# Nanobody substitutions against a bacterial radical SAM protein

The target is a bacterial radical SAM core domain-containing protein.

Target sequence: MAKKQLIIPAFLPFGGCAHQCVFCDQAGITGERALPPFESIAPLIEKYLSTWKGAGPRELAFYGGSFTGLPREVQEGYLEASNPYVESGRIDSVRISTRPDYIDPETLRFVKAYGVKTIELGVQSMSDEVLKASGRGHTAEDTRRAVALIKEAGIRLGVQLMPGLPRDTTETILDTVDKAVSLSPDFARLYPTLVLRNTPLFRMYERGEYVPWALDDMVRVCKEAMKRLASARVPVIRVGLQTTEELSLNFVAGPYHPSFRDLLLDTSRAR

Starting nanobody, numbered sequentially along the chain: EVQLVESGGGVVQPGGSLRLSCVASRIDFSRSFFAWYRQTPGNQRDWLATIGRRGITGYADSVKGRFTVSRDNAKNTVYLQMNSLRPEDTALYYCRDGMTDYWGQGTLVTVSS

The two are predicted to dock like this:
């Protein structure tokens, strides 16, 4: 049984993203939220290390945005702030989240030199129609290209999928899962699409242009998605958004459940 | 081919000071970060200090307050100023270029009473 990993999350809310994704917080897209200062990274790492009792690997993760879409000097600032911890062995590696269209060989060489060993790629869908309707600004081919580059660089690959985006159907959700499996990711995250405040999707919902999935329908398709991922031996490390005070305040509509993963595992209940 | 040449090692008494230099060639010096390590016989290399391209530094607890890393981009040189030296600082000292993972040959520091 694998030892539990410590993930130290450094949230960069919507940093580096220039696109108008339907699920993205508009304040973060427009730059109205300040990114955390580089000086905040060391205290964050120290806080997590001071209470960690496990024996598994320790990894700093830059989440909440598209890390490689930030200006290079900003990427350098965050990576330099964490580098003493990588060099000393107090953390084992760095992880970043980013978009398929923000991957190229020079960027991969750069982040790898600072100890990035895992990239979580915001794939969302492998349907170009769904990607376009969602304002992603990238294609399924961009994802294939990015994956090939990440694997060639010897970096571990996680894929994030969002069933239920605009124009998504049971067929396109499961086709996305099959295509994601064919990319041989090291793990996956599965995030049913929710309508949250301060997003373009919320405005589409208000105008009647987007109908969120019913919980039972999403559970049903996600059970099949999980089966396909399991058959391909792709671990799903997260299903559904973690319940937080911020999520509770911003949630408007959609297939939310605080124990969503438990619903996928419950074979004794129809719904 | 990247080349890193350390110098400035030698014999010094406890409490003394030395300044190590690492001259780099055939690299994009201003776009790289550098680290100092040391090694005693039979042991792994120990990280001591890192300096980023923008001048942000980090230090191992064992040397914090006594050692200072700096860089001079005009001379393609990284320095390690070592003060208040102790016998346990006796080691072979290496410079590393983080972007290429090249290492120098090392320079020997001996602290003896």
């Amino acid at each position: 049984m694998a030892k539990k990993q410590l993930i130290i999350p450094a949230f960069l809310p919507f940093g580096g993203c220039a696109h108008q994704c339907v699920f993205c917080d508009q304040a973060g897209i427009t730059g109205e939220r300040a990114l955390p200062p580089f000086e905040s990274i060391a205290p964050l790492i120290e806080k997590y290390l001071s209470t960690w009792k496990g024996a598994g690997p320790r990894e700093l993760a830059f989440y909440g945005g598209s890390f490689t879409g930030l200006p290079r000097e900003v990427q350098e600032g965050y990576l330099e702030a964490s580098n003493p911890y990588v060099e000393s062995g107090r953390i084992d590696s760095v992880r970043i989240s980013t978009r398929p269209d923000y991957i190229d060989p020079e960027t991969l060489r750069f982040v790898k030199a600072y100890g990035v060993k895992t990239i979580e790629l915001g794939v969302q869908s492998m349907s170009d129609e769904v990607l376009k309707a969602s304002g992603r600004g990238h294609t399924a081919e961009d994802t294939r290209r990015a994956v090939a580059l990440i694997k060639e660089a010897g970096i571990r690959l996680g894929v994030q999928l969002m069933p239920g985006l605009p124009r998504d159907t049971t067929e396109t959700i499961l086709d996305t899962v099959d295509k994601a499996v064919s990319l041989s990711p090291d793990f996956a995250r599965l995030y049913p699409t929710l309508v949250l405040r301060n997003t373009p999707l919320f405005r589409m919902y208000e105008r009647g242009e987007y109908v969120p999935w019913a919980l039972d329908d999403m559970v049903r398709v996600c059970k099949e998605a999980m089966k396909r991922l399991a058959s391909a031996r792709v671990p799903v490390i997260r299903v559904g958004l973690q319940t937080t005070e911020e999520l509770s305040l911003n949630f408007v509509a959609g297939p939310y459940h605080p124990s969503f993963r438990d619903l996928l595992l419950d074979t004794s209940r129809a719904r | 081919e990247v080349q890193l040449v350390e110098s400035g090692g030698g014999v010094v008494q406890p409490g003394g000071s030395l300044r190590l230099s690492c001259v780099a060639s055939r690299i994009d010096f201003s776009r790289s970060f550098f680290a100092w390590y040391r090694q005693t016989p039979g042991n792994q290399r120990d990280w001591l200090a890192t300096i980023g391209r923008r001048g942000i530094t980090g230090y191992a607890d064992s040397v914090k307050g006594r050692f200072t890393v700096s860089r001079d981009n005009a001379k393609n040189t990284v320095y390690l100023q070592m003060n208040s030296l102790r016998p346990e600082d006796t080691a072979l000292y290496y410079c590393r270029d983080g972007m290429t993972d090249y290492w120098g040959q090392g320079t020997l520091v001996t602290v003896s009473s």

All structures and binding outcomes here are computed by a model rather than measured.

## 1. p.Phe33His

Q: What does p.Phe33His do in the binder's CDR1?

A: It is predicted to be deleterious. In the starting design, the first parent, Phe33 rests against target Asn83, Ala113 and Tyr114. Histidine's smaller, more polar ring may suit this patch less well, but the variant cannot be placed reliably, so its contacts are unknown.

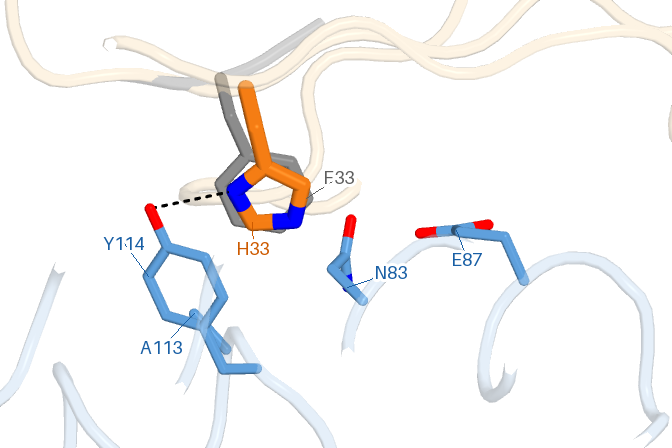
p.Phe33His near target Asn83, Glu87, Ala113 and Tyr114, with the old side chain gray, the new one orange and target residues blue. The close-ups each come from a single predicted structure, whose polar contacts are dashed; the text follows the consensus of the predictions, so the two can differ.

## 2. p.Phe33Leu

Q: How does p.Phe33Leu fare at the same site?

A: Predicted affinity decreases sharply. No dependable binding arrangement emerges to replace the phenyl ring's packing. Leucine is also nonpolar, so hydrophobicity alone appears insufficient here.

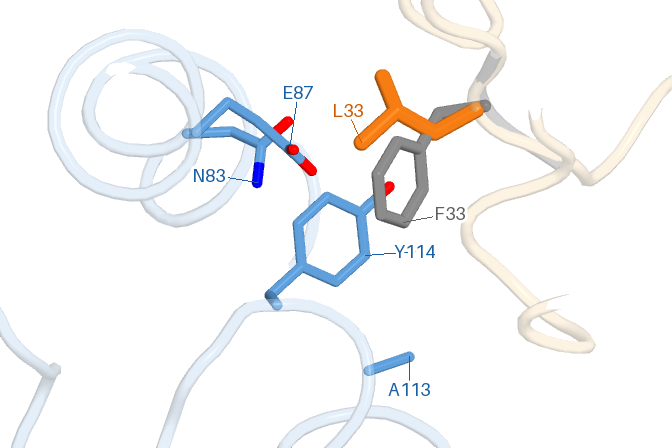
p.Phe33Leu overlaid on the parent's pose, with target Asn83, Glu87, Ala113 and Tyr114.

## 3. p.Gly58Ala

Q: What follows from p.Gly58Ala in CDR2?

A: The variant is predicted to bind better and becomes the parent. Gly58 only grazes target Pro84, whereas alanine's methyl group packs against it, plausibly filling a small nonpolar gap. Binder Arg54 also gains a salt bridge to target Glu80, while binder Arg53 loses a backbone hydrogen bond to that residue.

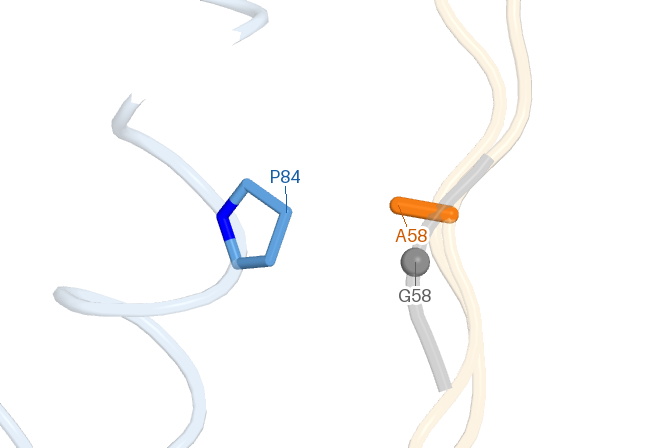
p.Gly58Ala beside target Pro84.

## 4. p.Phe33Asn

Q: What is the effect of p.Phe33Asn in CDR1?

A: It is predicted to destabilize the complex severely. The parent's Phe33 lies against target Ala113 and Tyr114, and a short polar amide probably cannot reproduce that fit. The variant's position on the target is uncertain.

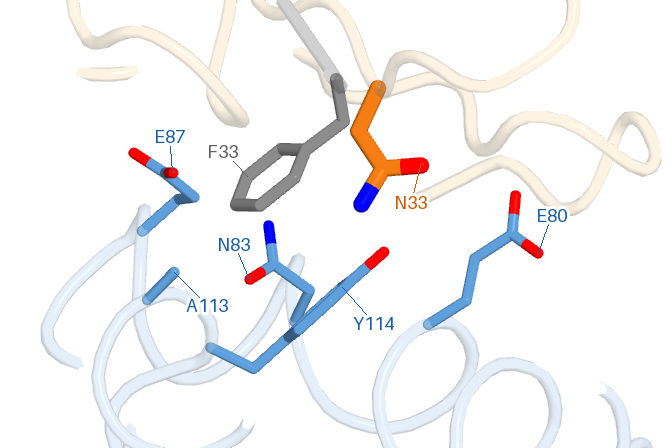
p.Phe33Asn with target Glu80, Asn83, Glu87, Ala113 and Tyr114.

## 5. p.Arg53Leu

Q: How does p.Arg53Leu in CDR2 compare with the parent?

A: It is predicted to be neutral, and the parent stays. Leucine gives up arginine's salt bridge to target Glu76 but still packs there and makes a backbone hydrogen bond to target Glu80. Binder Tyr37 gains a hydrogen bond to the backbone of target Glu87, and binder Arg54 settles against target Glu73. These gains may offset the lost charge pair.

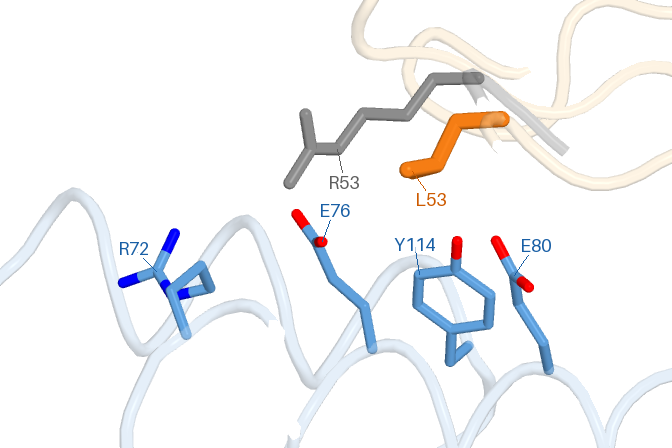
p.Arg53Leu with target Arg72, Glu76, Glu80 and Tyr114.

## 6. p.Arg31Lys

Q: What happens with p.Arg31Lys in CDR1?

A: Predicted affinity increases, and the substitution is carried forward. Arg31 only brushes target Glu106, and Lys31 has no consistent partner on the target. Binder Arg54 also loses its salt bridge to target Glu80. The contacts do not explain the gain.

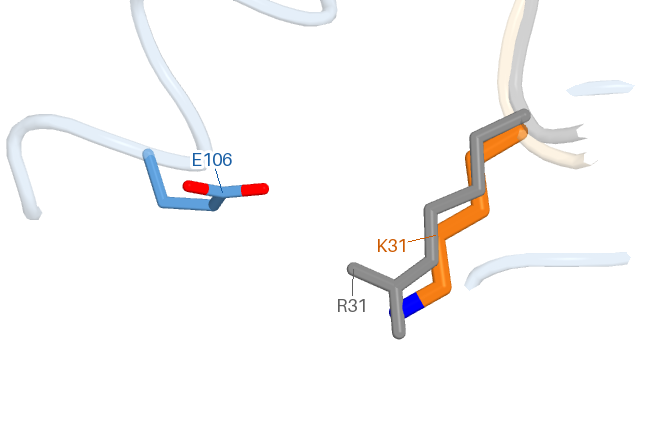
p.Arg31Lys and target Glu106.

## 7. p.Gly98Glu

Q: How does the complex respond to p.Gly98Glu in CDR3?

A: The substitution is predicted to diminish binding greatly. Gly98 makes only glancing contact with target Ala113, and the variant has no trustworthy placement. The new carboxylate could lie near target Glu87, so charge repulsion is a plausible cause.

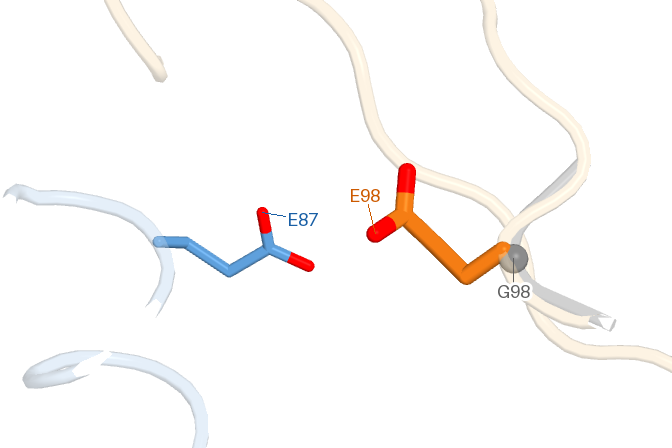
p.Gly98Glu overlaid on the parent's pose, with target Glu87.

## 8. p.Gly98Lys

Q: And p.Gly98Lys at that position?

A: It is predicted to stabilize the complex, making this the new parent. Where glycine scarcely reaches the target, lysine forms a salt bridge with target Glu87, which binder Arg96 relinquishes. Binder Tyr37 now packs against Glu87 too. Binder Arg54 regains its bridge to target Glu80 and binder Ile56 packs there, while binder Met99 leaves target Ala113. The contrast with glutamate suggests that position 98 favors a positive charge.

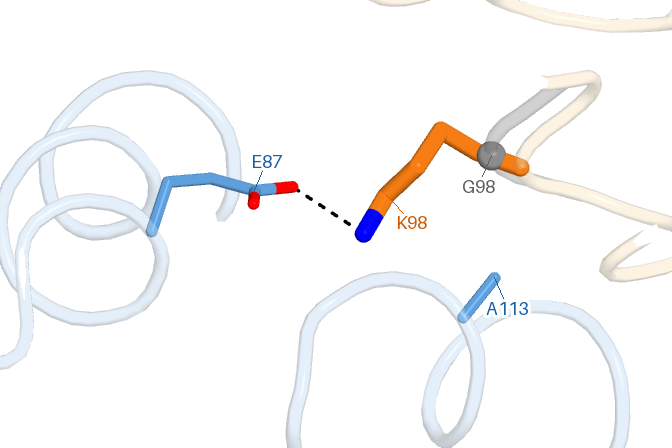
p.Gly98Lys with target Glu87 and Ala113.

## 9. p.Gly52Arg

Q: What does p.Gly52Arg bring to CDR2?

A: The variant is predicted to bind much worse. Gly52 sits just within reach of target Glu80, but arginine yields no reliable model of the complex. A third consecutive arginine, beside binder Arg53 and Arg54, may crowd the loop with positive charge.

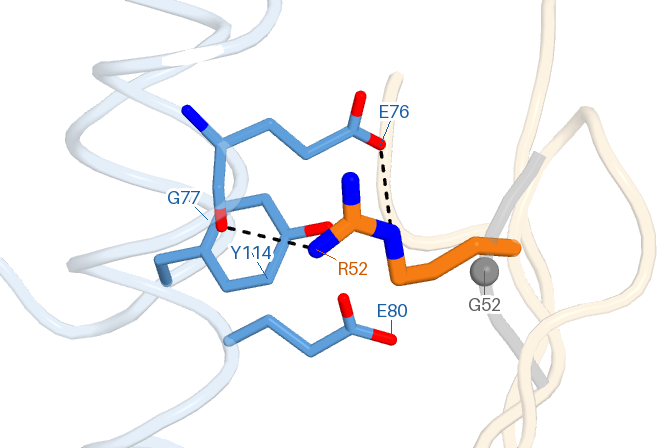
p.Gly52Arg with target Glu76, Gly77, Glu80 and Tyr114.

## 10. p.Phe33Ile

Q: What is the result of p.Phe33Ile in CDR1?

A: Predicted affinity is essentially unchanged, so Phe33 stays. Isoleucine keeps the contact with target Tyr114 and trades target Ala113 for Phe110. Binder Lys98 adds hydrogen bonds to target Asn83 and the Ala113 backbone. Meanwhile, binder Arg53 stops packing on target Glu76 and approaches the like-charged target Arg72. The contrast with leucine may reflect side-chain shape, although the parents also differ.

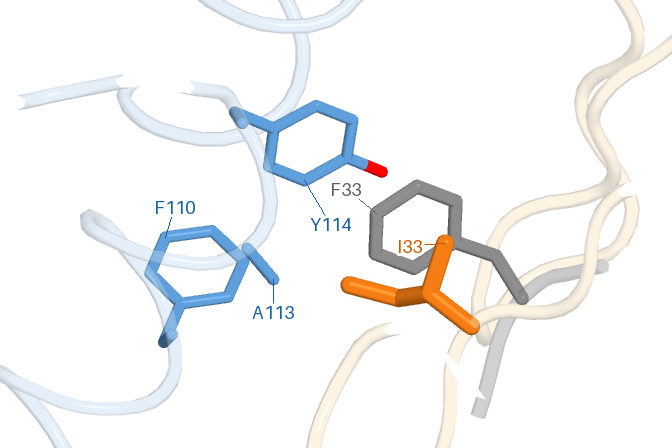
p.Phe33Ile with target Phe110, Ala113 and Tyr114.

## 11. p.Ile56Arg

Q: Where does p.Ile56Arg in CDR2 leave the design?

A: It is predicted to bind about as well as the parent, which is retained. Like isoleucine, arginine packs against target Glu80, and its charge earns no salt bridge. Binder Arg54 loses its bridge to Glu80, and binder Arg53 its packing on target Glu76. Either side chain seems able to supply the contact at position 56.

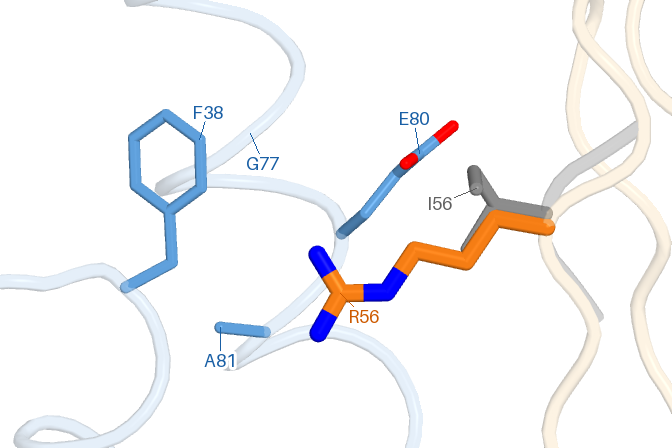
p.Ile56Arg with target Phe38, Gly77, Glu80 and Ala81.

## 12. p.Arg53Lys

Q: What comes of p.Arg53Lys in CDR2?

A: It is predicted to be strongly deleterious. Both arginine and lysine pack against target Glu76 and form a salt bridge with it, so the contacts leave the drop unexplained. With uncharged leucine tolerated in an earlier parent, charge alone is a poor guide here.

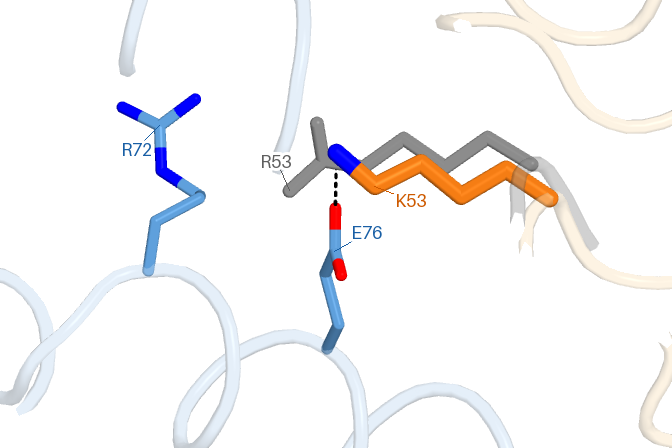
p.Arg53Lys with target Arg72 and Glu76.

## 13. p.Arg54Ser

Q: How does p.Arg54Ser affect the same loop?

A: Predicted affinity decreases substantially. Arg54 forms salt bridges with target Glu76 and Glu80, whereas short, uncharged serine hardly reaches Glu76. Binder Arg53 also ends up near target Arg72, a potentially repulsive pairing. Losing both bridges probably accounts for much of the decline.

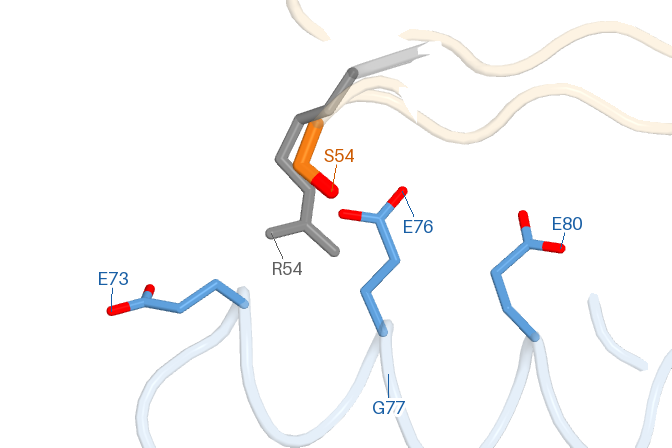
p.Arg54Ser with target Glu73, Glu76, Gly77 and Glu80.

## 14. p.Met99Phe

Q: What does p.Met99Phe do in CDR3?

A: It is predicted to destabilize the complex markedly. Met99 leans on target Phe110, and the variant cannot be positioned with confidence. Flexible methionine may adapt to this surface in a way that a rigid ring cannot.

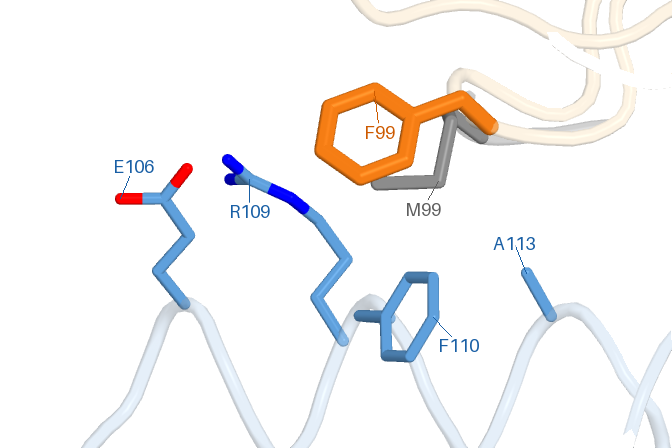
p.Met99Phe with target Glu106, Arg109, Phe110 and Ala113.

## 15. p.Gly52Phe

Q: How does p.Gly52Phe play out in CDR2?

A: It is predicted to boost binding and joins the parent. Glycine's faint contact with target Glu80 becomes packing against target Glu80, Asn83 and Tyr114. This apparently outweighs the packing lost between binder Arg53 and target Glu76, and between binder Ile56 and Glu80. Given the arginine result, the site seems to accept bulk in the form of an uncharged ring.

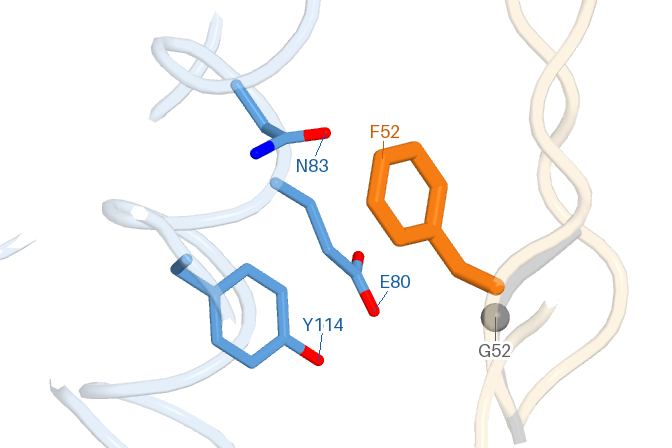
p.Gly52Phe with target Glu80, Asn83 and Tyr114.

## 16. p.Phe33Tyr

Q: What changes with p.Phe33Tyr in CDR1?

A: The variant is predicted to bind worse, so the parent stands. Tyrosine still packs against target Tyr114, but a hydrogen bond to the backbone of target Ala113 replaces the packing there. Binder Thr50 gains a hydrogen bond to target Asn83, while binder Ala58 loses its packing on target Pro84. The new polar contacts seem not to repay the lost nonpolar ones.

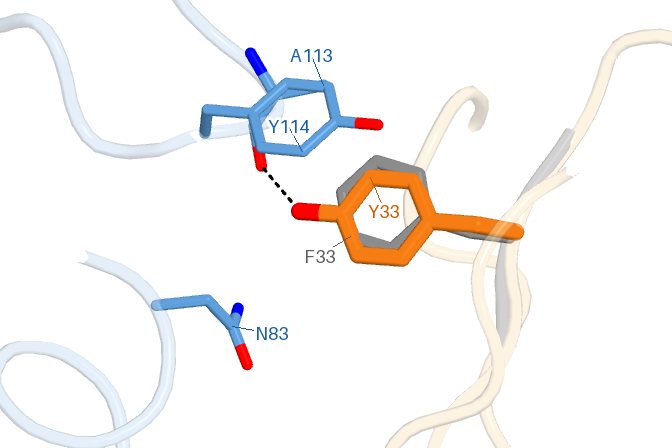
p.Phe33Tyr with target Asn83, Ala113 and Tyr114.

## The resulting design

The best design carries p.Arg31Lys/p.Gly52Phe/p.Gly58Ala/p.Gly98Lys. It is predicted to bind far better than the starting nanobody, with a confidently modelled interface.

Final sequence: EVQLVESGGGVVQPGGSLRLSCVASRIDFSKSFFAWYRQTPGNQRDWLATIFRRGITAYADSVKGRFTVSRDNAKNTVYLQMNSLRPEDTALYYCRDKMTDYWGQGTLVTVSS

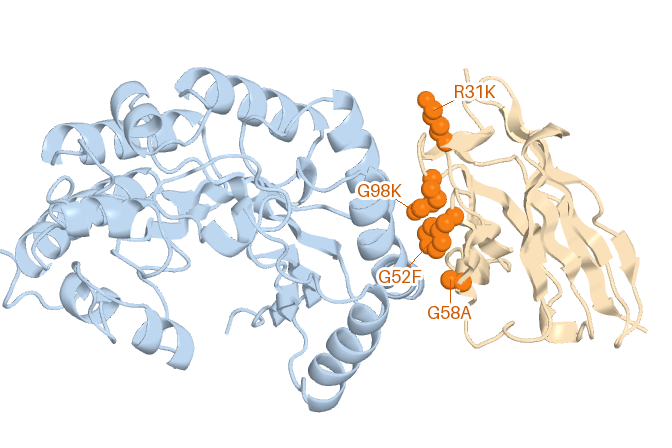
The whole final complex, with the target pale blue, the binder pale orange and side chains that differ from the start as orange spheres.

## What this target wants from a binder

The predictions favor close packing on a helical surface, combined with well-placed positive charges. Binder Phe33 covers target Ala113 and Tyr114, and only isoleucine matches it among the replacements tried. Phenylalanine at binder position 52 fits against target Glu80, Asn83 and Tyr114, alanine at 58 against Pro84, and methionine at 99 against Phe110. In the binder's framework, Trp47 rests on target Pro84, Glu87 and Ser88, and Tyr37 hydrogen bonds to Glu87, though neither was varied.

For the target's glutamates, the predictions favor binder Arg54 bridging Glu76 and Glu80, and binder Lys98 pairing with Glu87. Binder Arg53 also pairs with Glu76, but leucine serves about as well. Position 56 takes isoleucine or arginine, and lysine is preferred at 31 for no evident reason.

On the binder, the predictions argue against histidine, leucine, asparagine or tyrosine at 33, arginine at 52, lysine at 53, serine at 54, glutamate at 98 and phenylalanine at 99.